User: The target is the putative L,D-transpeptidase YkuD from Bacillota, possibly a single domain of it: MRECCPDSDAGTKFKVVVHTRELRLDVFRDGKLYKSYPVAVGKPETPTPKGEFTIVNKDGTPGPRFGARWLGLSAPHIGIHGTNHPQSIGRAVSEGCVRLYNPDIEELYWMLPIGTPVTII

The starting design is a 68-residue minibinder: QPPSYDMSKAEMRRFIETVIRYARNAGDEQGLDTARFMLRLFELYGTLNREEFEGALEIWEKYKPLNQ

Here is the predicted structure of the unmutated complex.
């Protein structure tokens, strides 16, 4: 056993980076790029806020307007969620939230615990 | 009188609870999920943003005639 990590779980650590210019969300697992997803972000008039956030709440049934799942960020009213308008993915069209295809938000919802750091650039 | 985005916090909470009741009474499972989610956002942030309010209003408009 390696003593440099006495963490009782030796658990997997995730980090998310949202690239608002590239319309892409990257998931890092233990510091290595694990998977990338196409996203929609806020339109220029209501941009997705840039900065350092965390996932602070999760909702499994946000209703079809917000798609399959919701991951709330530490920025009020800003979340990473699904959509019932998949044609919006790959565009800067939301009121500030980060949208994913429903199968993609499903993966993130079960993968990412509350407290996961999210950097938006 | 129609609901307004500018209503007080107490009025907004009562509005969301009305929307929950309308969706539940109609058996609209997806609408009920949305309305309950709106209540959780309201409890977390003390308000709804415009997009959230408009989502709740759509449910209210859909079922208001059935609950008059």
């Amino acid at each position: 056993m390696r003593e440099c990590c006495p963490d009782s779980d030796a658990g997997t650590k995730f980090k998310v980076v949202v690239h608002t210019r590239e319309l892409r969300l990257d998931v890092f697992r233990d510091g290595k790029l694990y998977k990338s997803y196409p996203v929609a972000v806020g339109k220029p008039e209501t941009p997705t806020p840039k900065g350092e956030f965390t996932i602070v709440n999760k909702d499994g049934t946000p209703g079809p307007r917000f798609g399959a799942r919701w991951l709330g960020l530490s920025a009020p009213h800003i979340g990473i969620h699904g959509t019932n308008h998949p044609q919006s993915i790959g565009r800067a069209v939301s009121e500030g939230c980060v949208r994913l295809y429903n199968p993609d938000i499903e993966e993130l919802y079960w993968m990412l615990p509350i407290g996961t750091p999210v950097t938006i650039i | 009188q129609p609901p307004s985005y500018d209503m007080s916090k107490a009025e907004m909470r009562r509005f969301i609870e009305t929307v929950i009741r309308y969706a539940r009474n109609a058996g609209d499972e997806q609408g009920l999920d949305t309305a309950r989610f709106m209540l959780r956002l309201f409890e977390l942030y003390g308000t709804l943003n415009r997009e959230e309010f408009e989502g709740a209003l759509e449910i209210w408009e859909k079922y208001k005639p059935l609950n008059q």

How does it sit?

Advisor: The structures and binding effects here are all predictions and may be mistaken. The binder's second helix lies across the target's 59–66 stretch and reaches W70, P76 and H77. The following binder loop also meets H77, and the third helix faces target R65, H77 and E95.

User: Binder E58 forms a salt bridge with target R65. Is it correct to say that E58Y is predicted to outperform the starting design?

Advisor: Incorrect; it underperforms by a wide margin, with no reliable placement on the target. Tyrosine lacks the charge to pair with arginine, which may explain the loss.

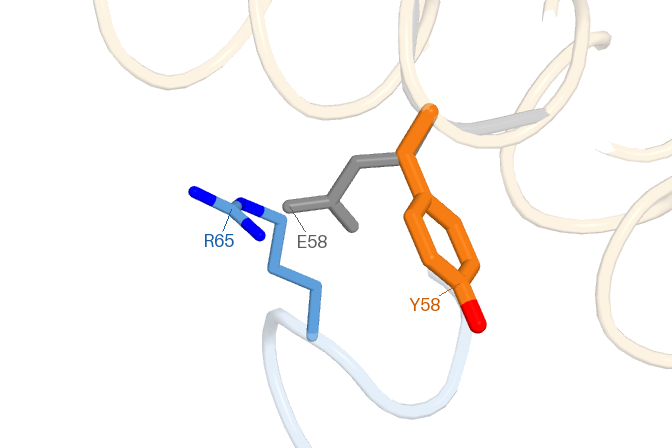
E58Y near target R65, overlaid on the earlier pose, with the old side chain gray, the new one orange and target residues blue. In every panel, a dashed line is a polar contact in that particular model; only those that persist from model to model count as bonds in the text.

User: Binder T34 grazes target P62, G63 and P64, and binder N49 rests against target H77. Does T34F+N49D make a better binder in the model?

Advisor: No, a far worse one, without a dependable pose. The ring may crowd the target's backbone, though the aspartate could also contribute.

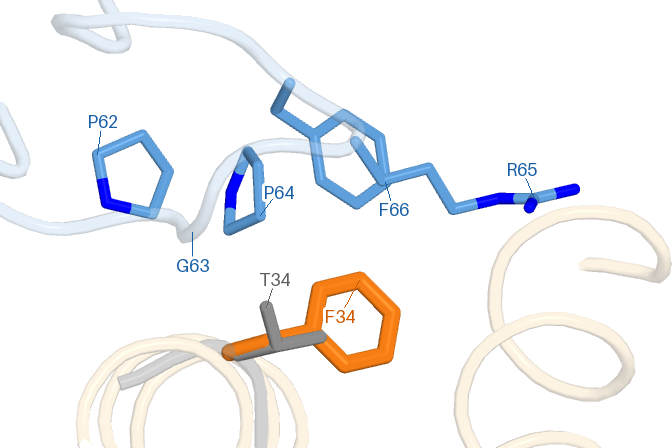
T34F overlaid on the earlier pose, beside target P62 through F66.

User: Binder F37 nestles among target D59, P62, F66 and W70. Does F37L+N49Q, which also replaces that H77 contact, help or hurt predicted binding?

Advisor: It hurts badly, and the binder's position becomes uncertain. Leucine may be a poor substitute for a flat ring among proline and aromatic residues, but the two effects cannot be separated.

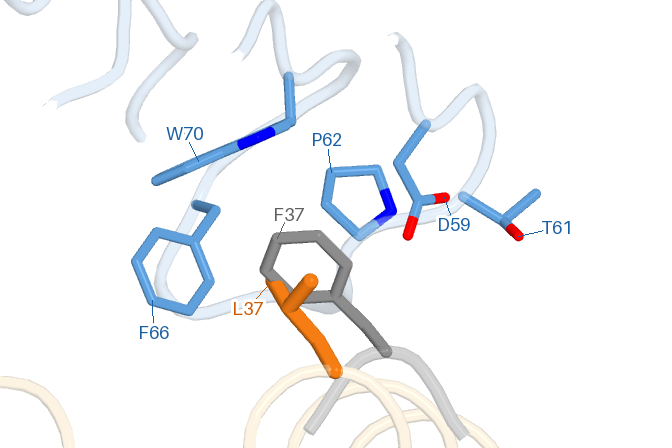
F37L with target D59, P62, F66 and W70.

User: E51, on the binder's third helix, lies against target E95. How would you characterise the impact of E51Q on the modelled bound state?

Advisor: It is essentially unaltered. Glutamine keeps the contact, so negative charge seems dispensable here. The starting design remains the baseline, the best so far.

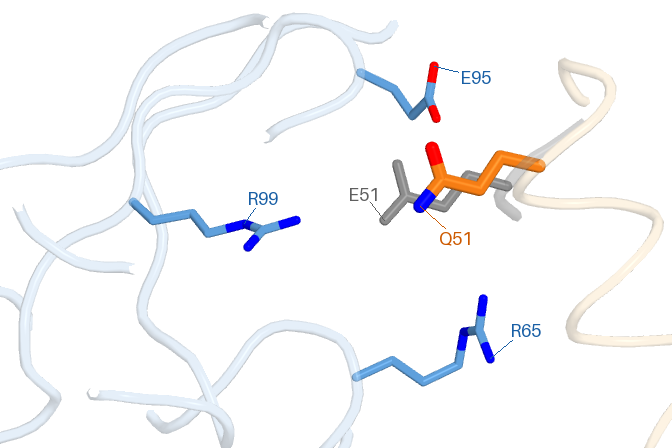
E51Q with target R65, E95 and R99.

User: R40, on the binder's second helix, makes a salt bridge with target D59. If we swap in R40E, is the binder expected to hold on any differently?

Advisor: Not really; about the same as before. Glutamate sits against the like-charged D59 but hydrogen-bonds to target N57. That bond may compensate, or the salt bridge may be worth little.

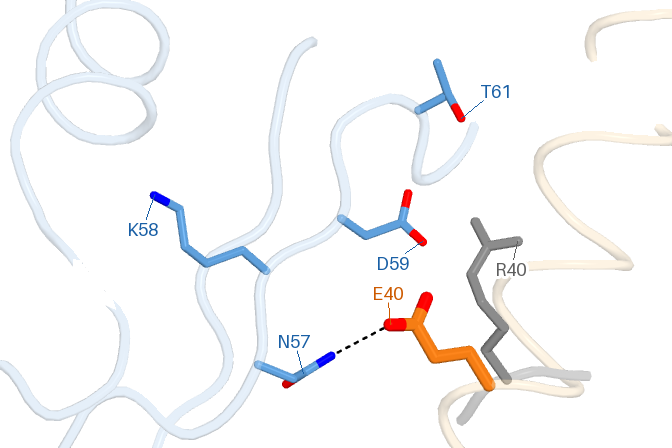
R40E with target N57 and D59.

User: Binder E52 touches and hydrogen-bonds to target H77. Is it correct to say that E52D beats the baseline in predicted binding?

Advisor: Incorrect; it falls far behind and finds no convincing pose. Aspartate keeps the charge but is one carbon shorter, so reaching the histidine probably matters.

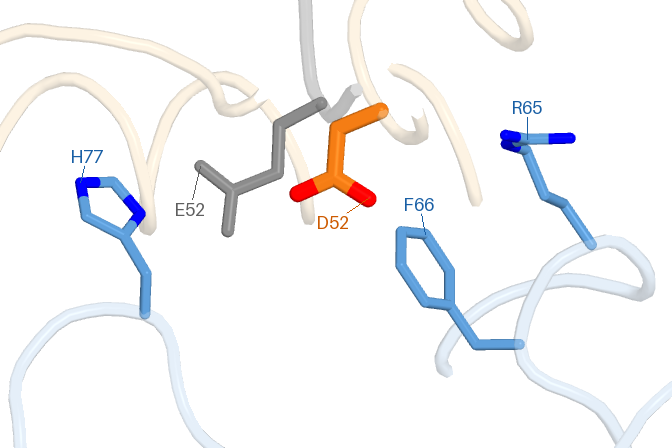
E52D with target R65, F66 and H77.

User: D33, on the binder's second helix, leans on target T61. Does D33T improve the binder, as computed?

Advisor: No, it makes it much worse, with no trustworthy placement. Threonine removes the charge and branches close to the backbone, which helices tend to dislike, but the contacts leave the cause open.

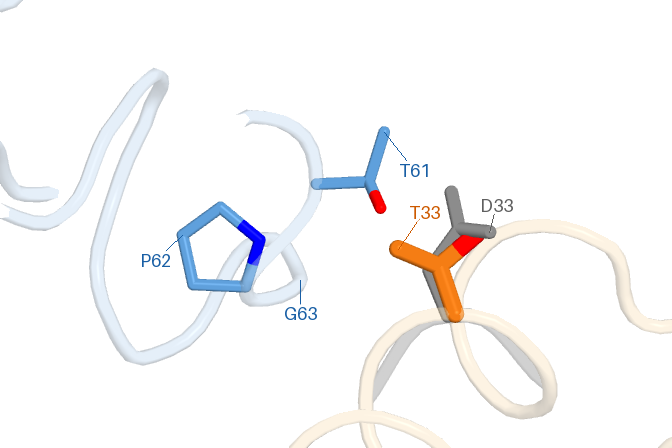
D33T overlaid on the earlier pose, near target T61, P62 and G63.

User: F37I+G55Y replaces the ring beside target F66 and W70, along with a binder glycine that skims target R65. Does it help or hurt in the prediction?

Advisor: It hurts greatly, leaving the pose unresolved. Losing the ring at 37, adding bulk at 55, or both could be responsible.

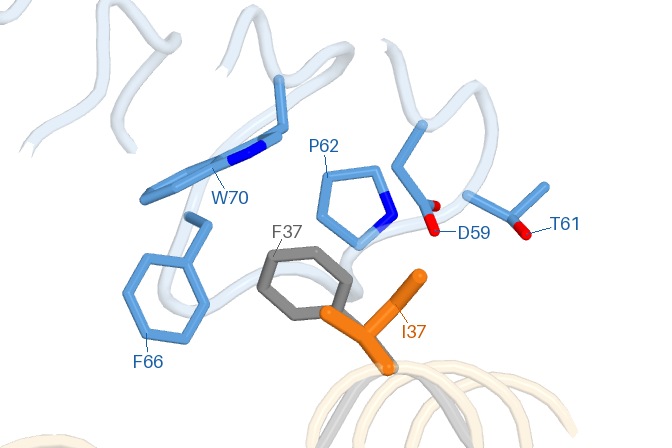
F37I overlaid on the earlier pose, with target D59, P62, F66 and W70.

User: Binder Q30 touches target P64, and binder E51 touches target E95. What does Q30N+E51L do to the modelled bound state?

Advisor: It is destabilised. Both new residues keep those partners, while binder D33 loses target T61. Leucine may suit the charged surroundings poorly, but neither substitution is isolated.

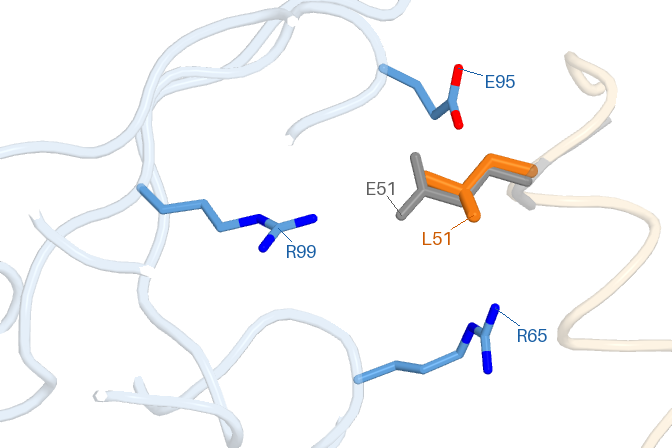
E51L with target R65, E95 and R99.

User: If R40F replaces the arginine paired with target D59, does the predicted hold change?

Advisor: Yes, the binder holds on better, and this variant becomes the baseline. F40 lies against target N57, while the salt bridge and binder L41's contact with target W70 disappear. The ring may cover this strand surface better than a flexible charged chain does.

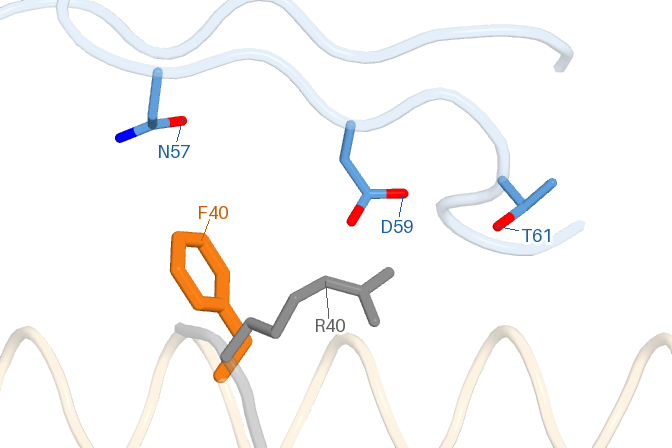
R40F with target N57, D59 and T61.

User: Binder M38 contacts target F66, and binder E52 hydrogen-bonds to target H77. Is it correct that M38I+E52Q is predicted to outperform the new baseline?

Advisor: Incorrect; performance is on par, so neither substitution is kept. I38 still meets F66, Q52 retains the hydrogen bond, and binder L41 regains target W70. Set beside E52D, this suggests that length matters more than charge at 52.

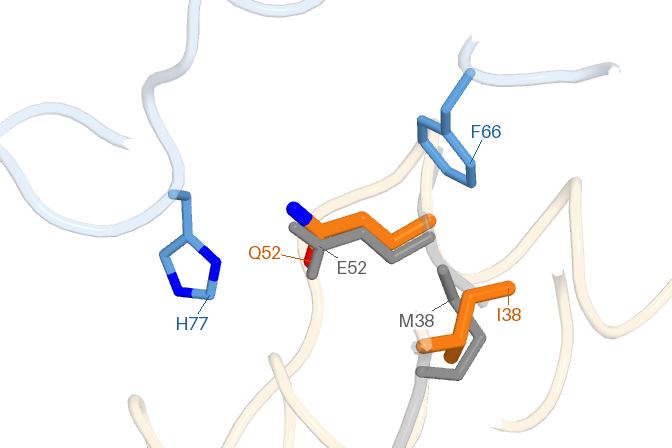
M38I+E52Q with target F66 and H77.

User: Binder Q30 rests on target P64, while binder G55 only brushes target R65. Does Q30D+G55A make a better binder in the model?

Advisor: Yes, it does, and both join R40F in the baseline. D30 stays on P64, and A55 now sits against target R65 and F66. The methyl group may fill a small gap and steady the helix, though aspartate could share the credit.

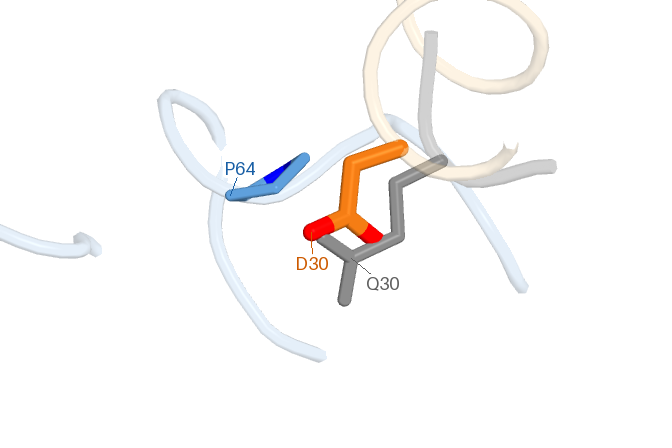
Q30D beside target P64.

User: F37A+M38L alters the binder ring among target D59, P62, F66 and W70, and the methionine touching F66. Is that expected to help or hurt?

Advisor: It hurts severely, and the binder shifts. A37 reaches only F66, and L38 has no stable partner. Binder F40 leaves target N57 for P62, F66 and W70, while binder D30 and N49 lose target P64 and H77. F40 appears to fill the vacated space at the expense of contacts elsewhere.

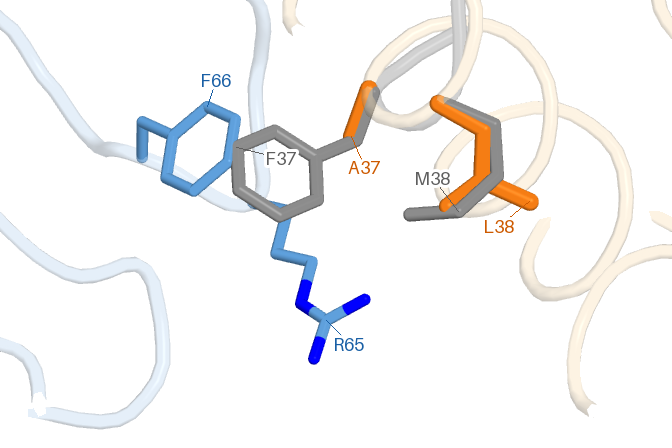
F37A+M38L with target R65 and F66, the old binder overlaid on the new pose.

User: Binder T34 makes only glancing contact with target P62, G63 and P64. How does T34Y affect the computed bound state?

Advisor: It is strongly destabilised, with no credible pose. This substitution comes alone, and suggests that the light contact conceals too little room for a ring.

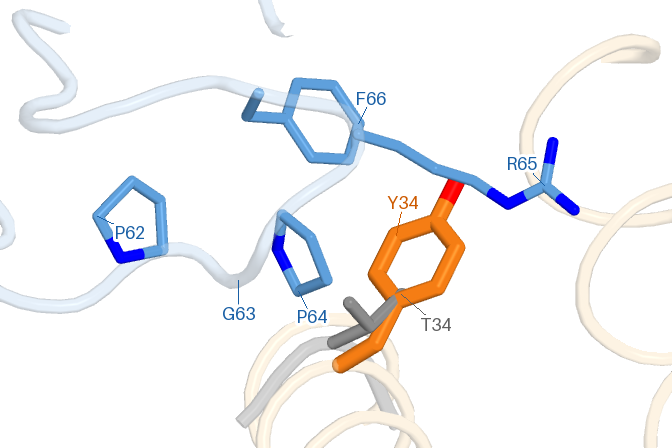
T34Y beside target P62 through F66.

User: N49, in the binder's loop, sits against target H77. With N49S, does the modelled binder hold on any differently?

Advisor: Yes, it holds on better, and S49 enters the baseline. Serine still touches H77, so the contacts do not explain the gain. A smaller polar residue may fit this loop more comfortably.

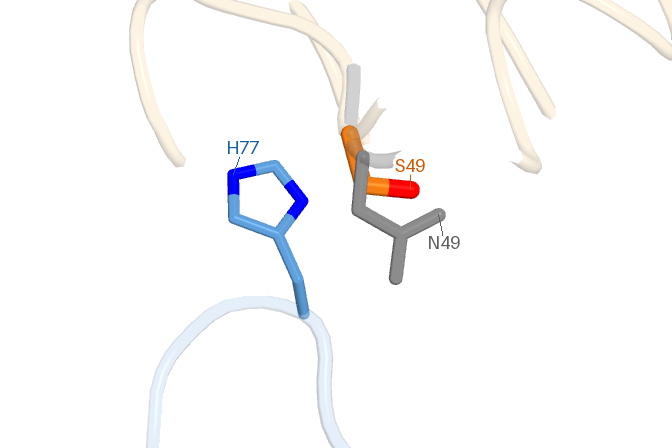
N49S beside target H77.

User: Binder T34 skims target P62 through P64, and binder L48 grazes target H77. Is it correct to say that T34N+L48T outperforms the baseline in the prediction?

Advisor: Incorrect; it does far worse. N34 hydrogen-bonds to the target's P62 backbone and touches G63, while T48 stays marginal. Binder Y45 and the backbone of binder T47 gain hydrogen bonds to target N57 and H77, respectively. However, binder M38 loses target F66, and binder E52 no longer nestles against H77. The new bonds apparently cannot offset a poorer fit, whichever substitution causes it.

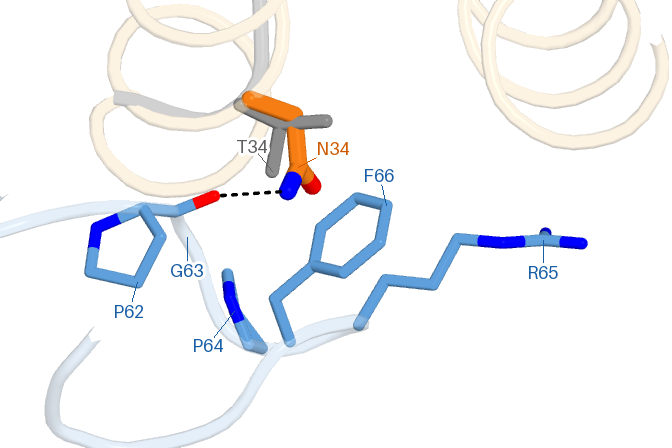
T34N beside target P62 through F66.

User: Binder E51 lies against target E95. Does E51R make this a better binder, as modelled?

Advisor: No, a worse one. Rather than pairing with E95, arginine touches target F66 and comes close to target R99. Repulsion between the positive charges is a plausible cause.

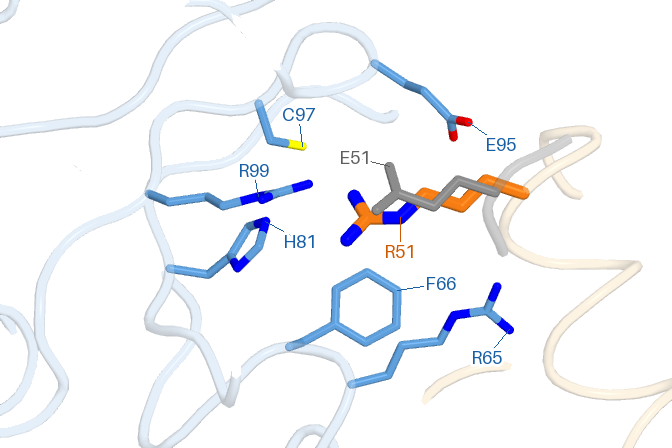
E51R with target R65, F66, E95 and R99.

User: Binder F40 covers target N57, and binder E51 meets target E95. Does F40L+E51S help or hurt predicted binding?

Advisor: It hurts. L40 merely grazes target D59, and S51 scarcely reaches target R65 and E95. Both smaller residues seem to give up useful contact, in unknown shares.

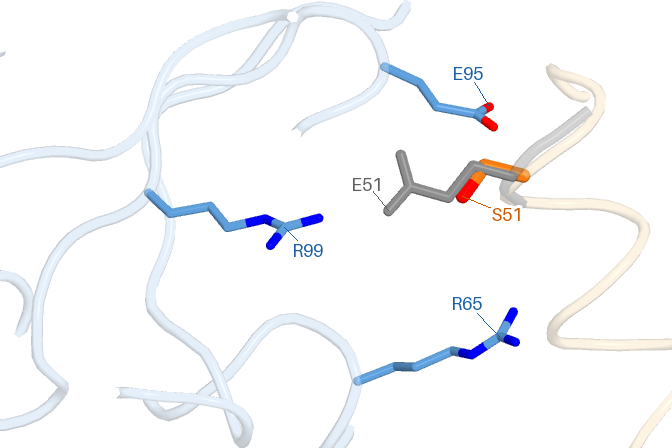
E51S with target R65, E95 and R99.

User: Which design comes out best overall?

Advisor: Predicted to bind far better than the start, with a confidently modelled interface, it carries Q30D+R40F+N49S+G55A: QPPSYDMSKAEMRRFIETVIRYARNAGDEDGLDTARFMLFLFELYGTLSREEFEAALEIWEKYKPLNQ

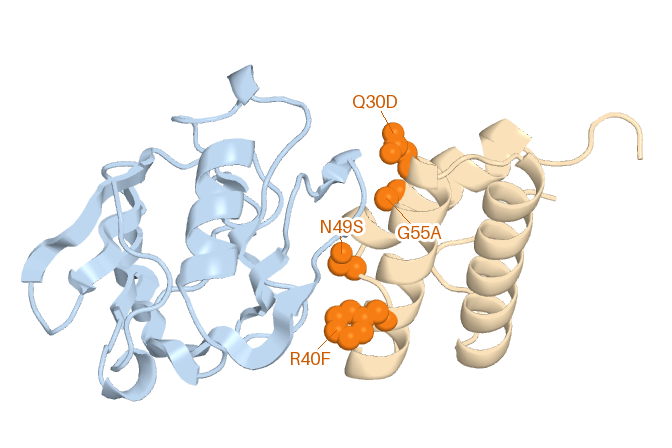
The final complex, with the target pale blue, the binder pale orange and side chains that differ from the start as orange spheres.

User: What does this target want from a binder?

Advisor: The predictions favor a hydrophobic centre, with binder F37 among target P62, F66 and W70, binder M38 on F66 and binder L41 on W70. Every variant lacking F37 fares far worse, although each carries another substitution. Phenylalanine is also preferred at binder position 40, against target N57.

Around target H77, the models retain binder Y45 and favor serine at 49 and a hydrogen-bonding side chain of glutamate's length at 52. Glutamate or glutamine suits binder position 51, beside target E95. Binder A55 and D30, against target R65 and P64, are favored as a pair. Binder D33 and E58 look worth keeping, although the E58 salt bridge is not among the final design's contacts.

The predictions argue against rings at binder position 34, threonine at 33, arginine at 51, a shortened side chain at 52 and tyrosine at 58.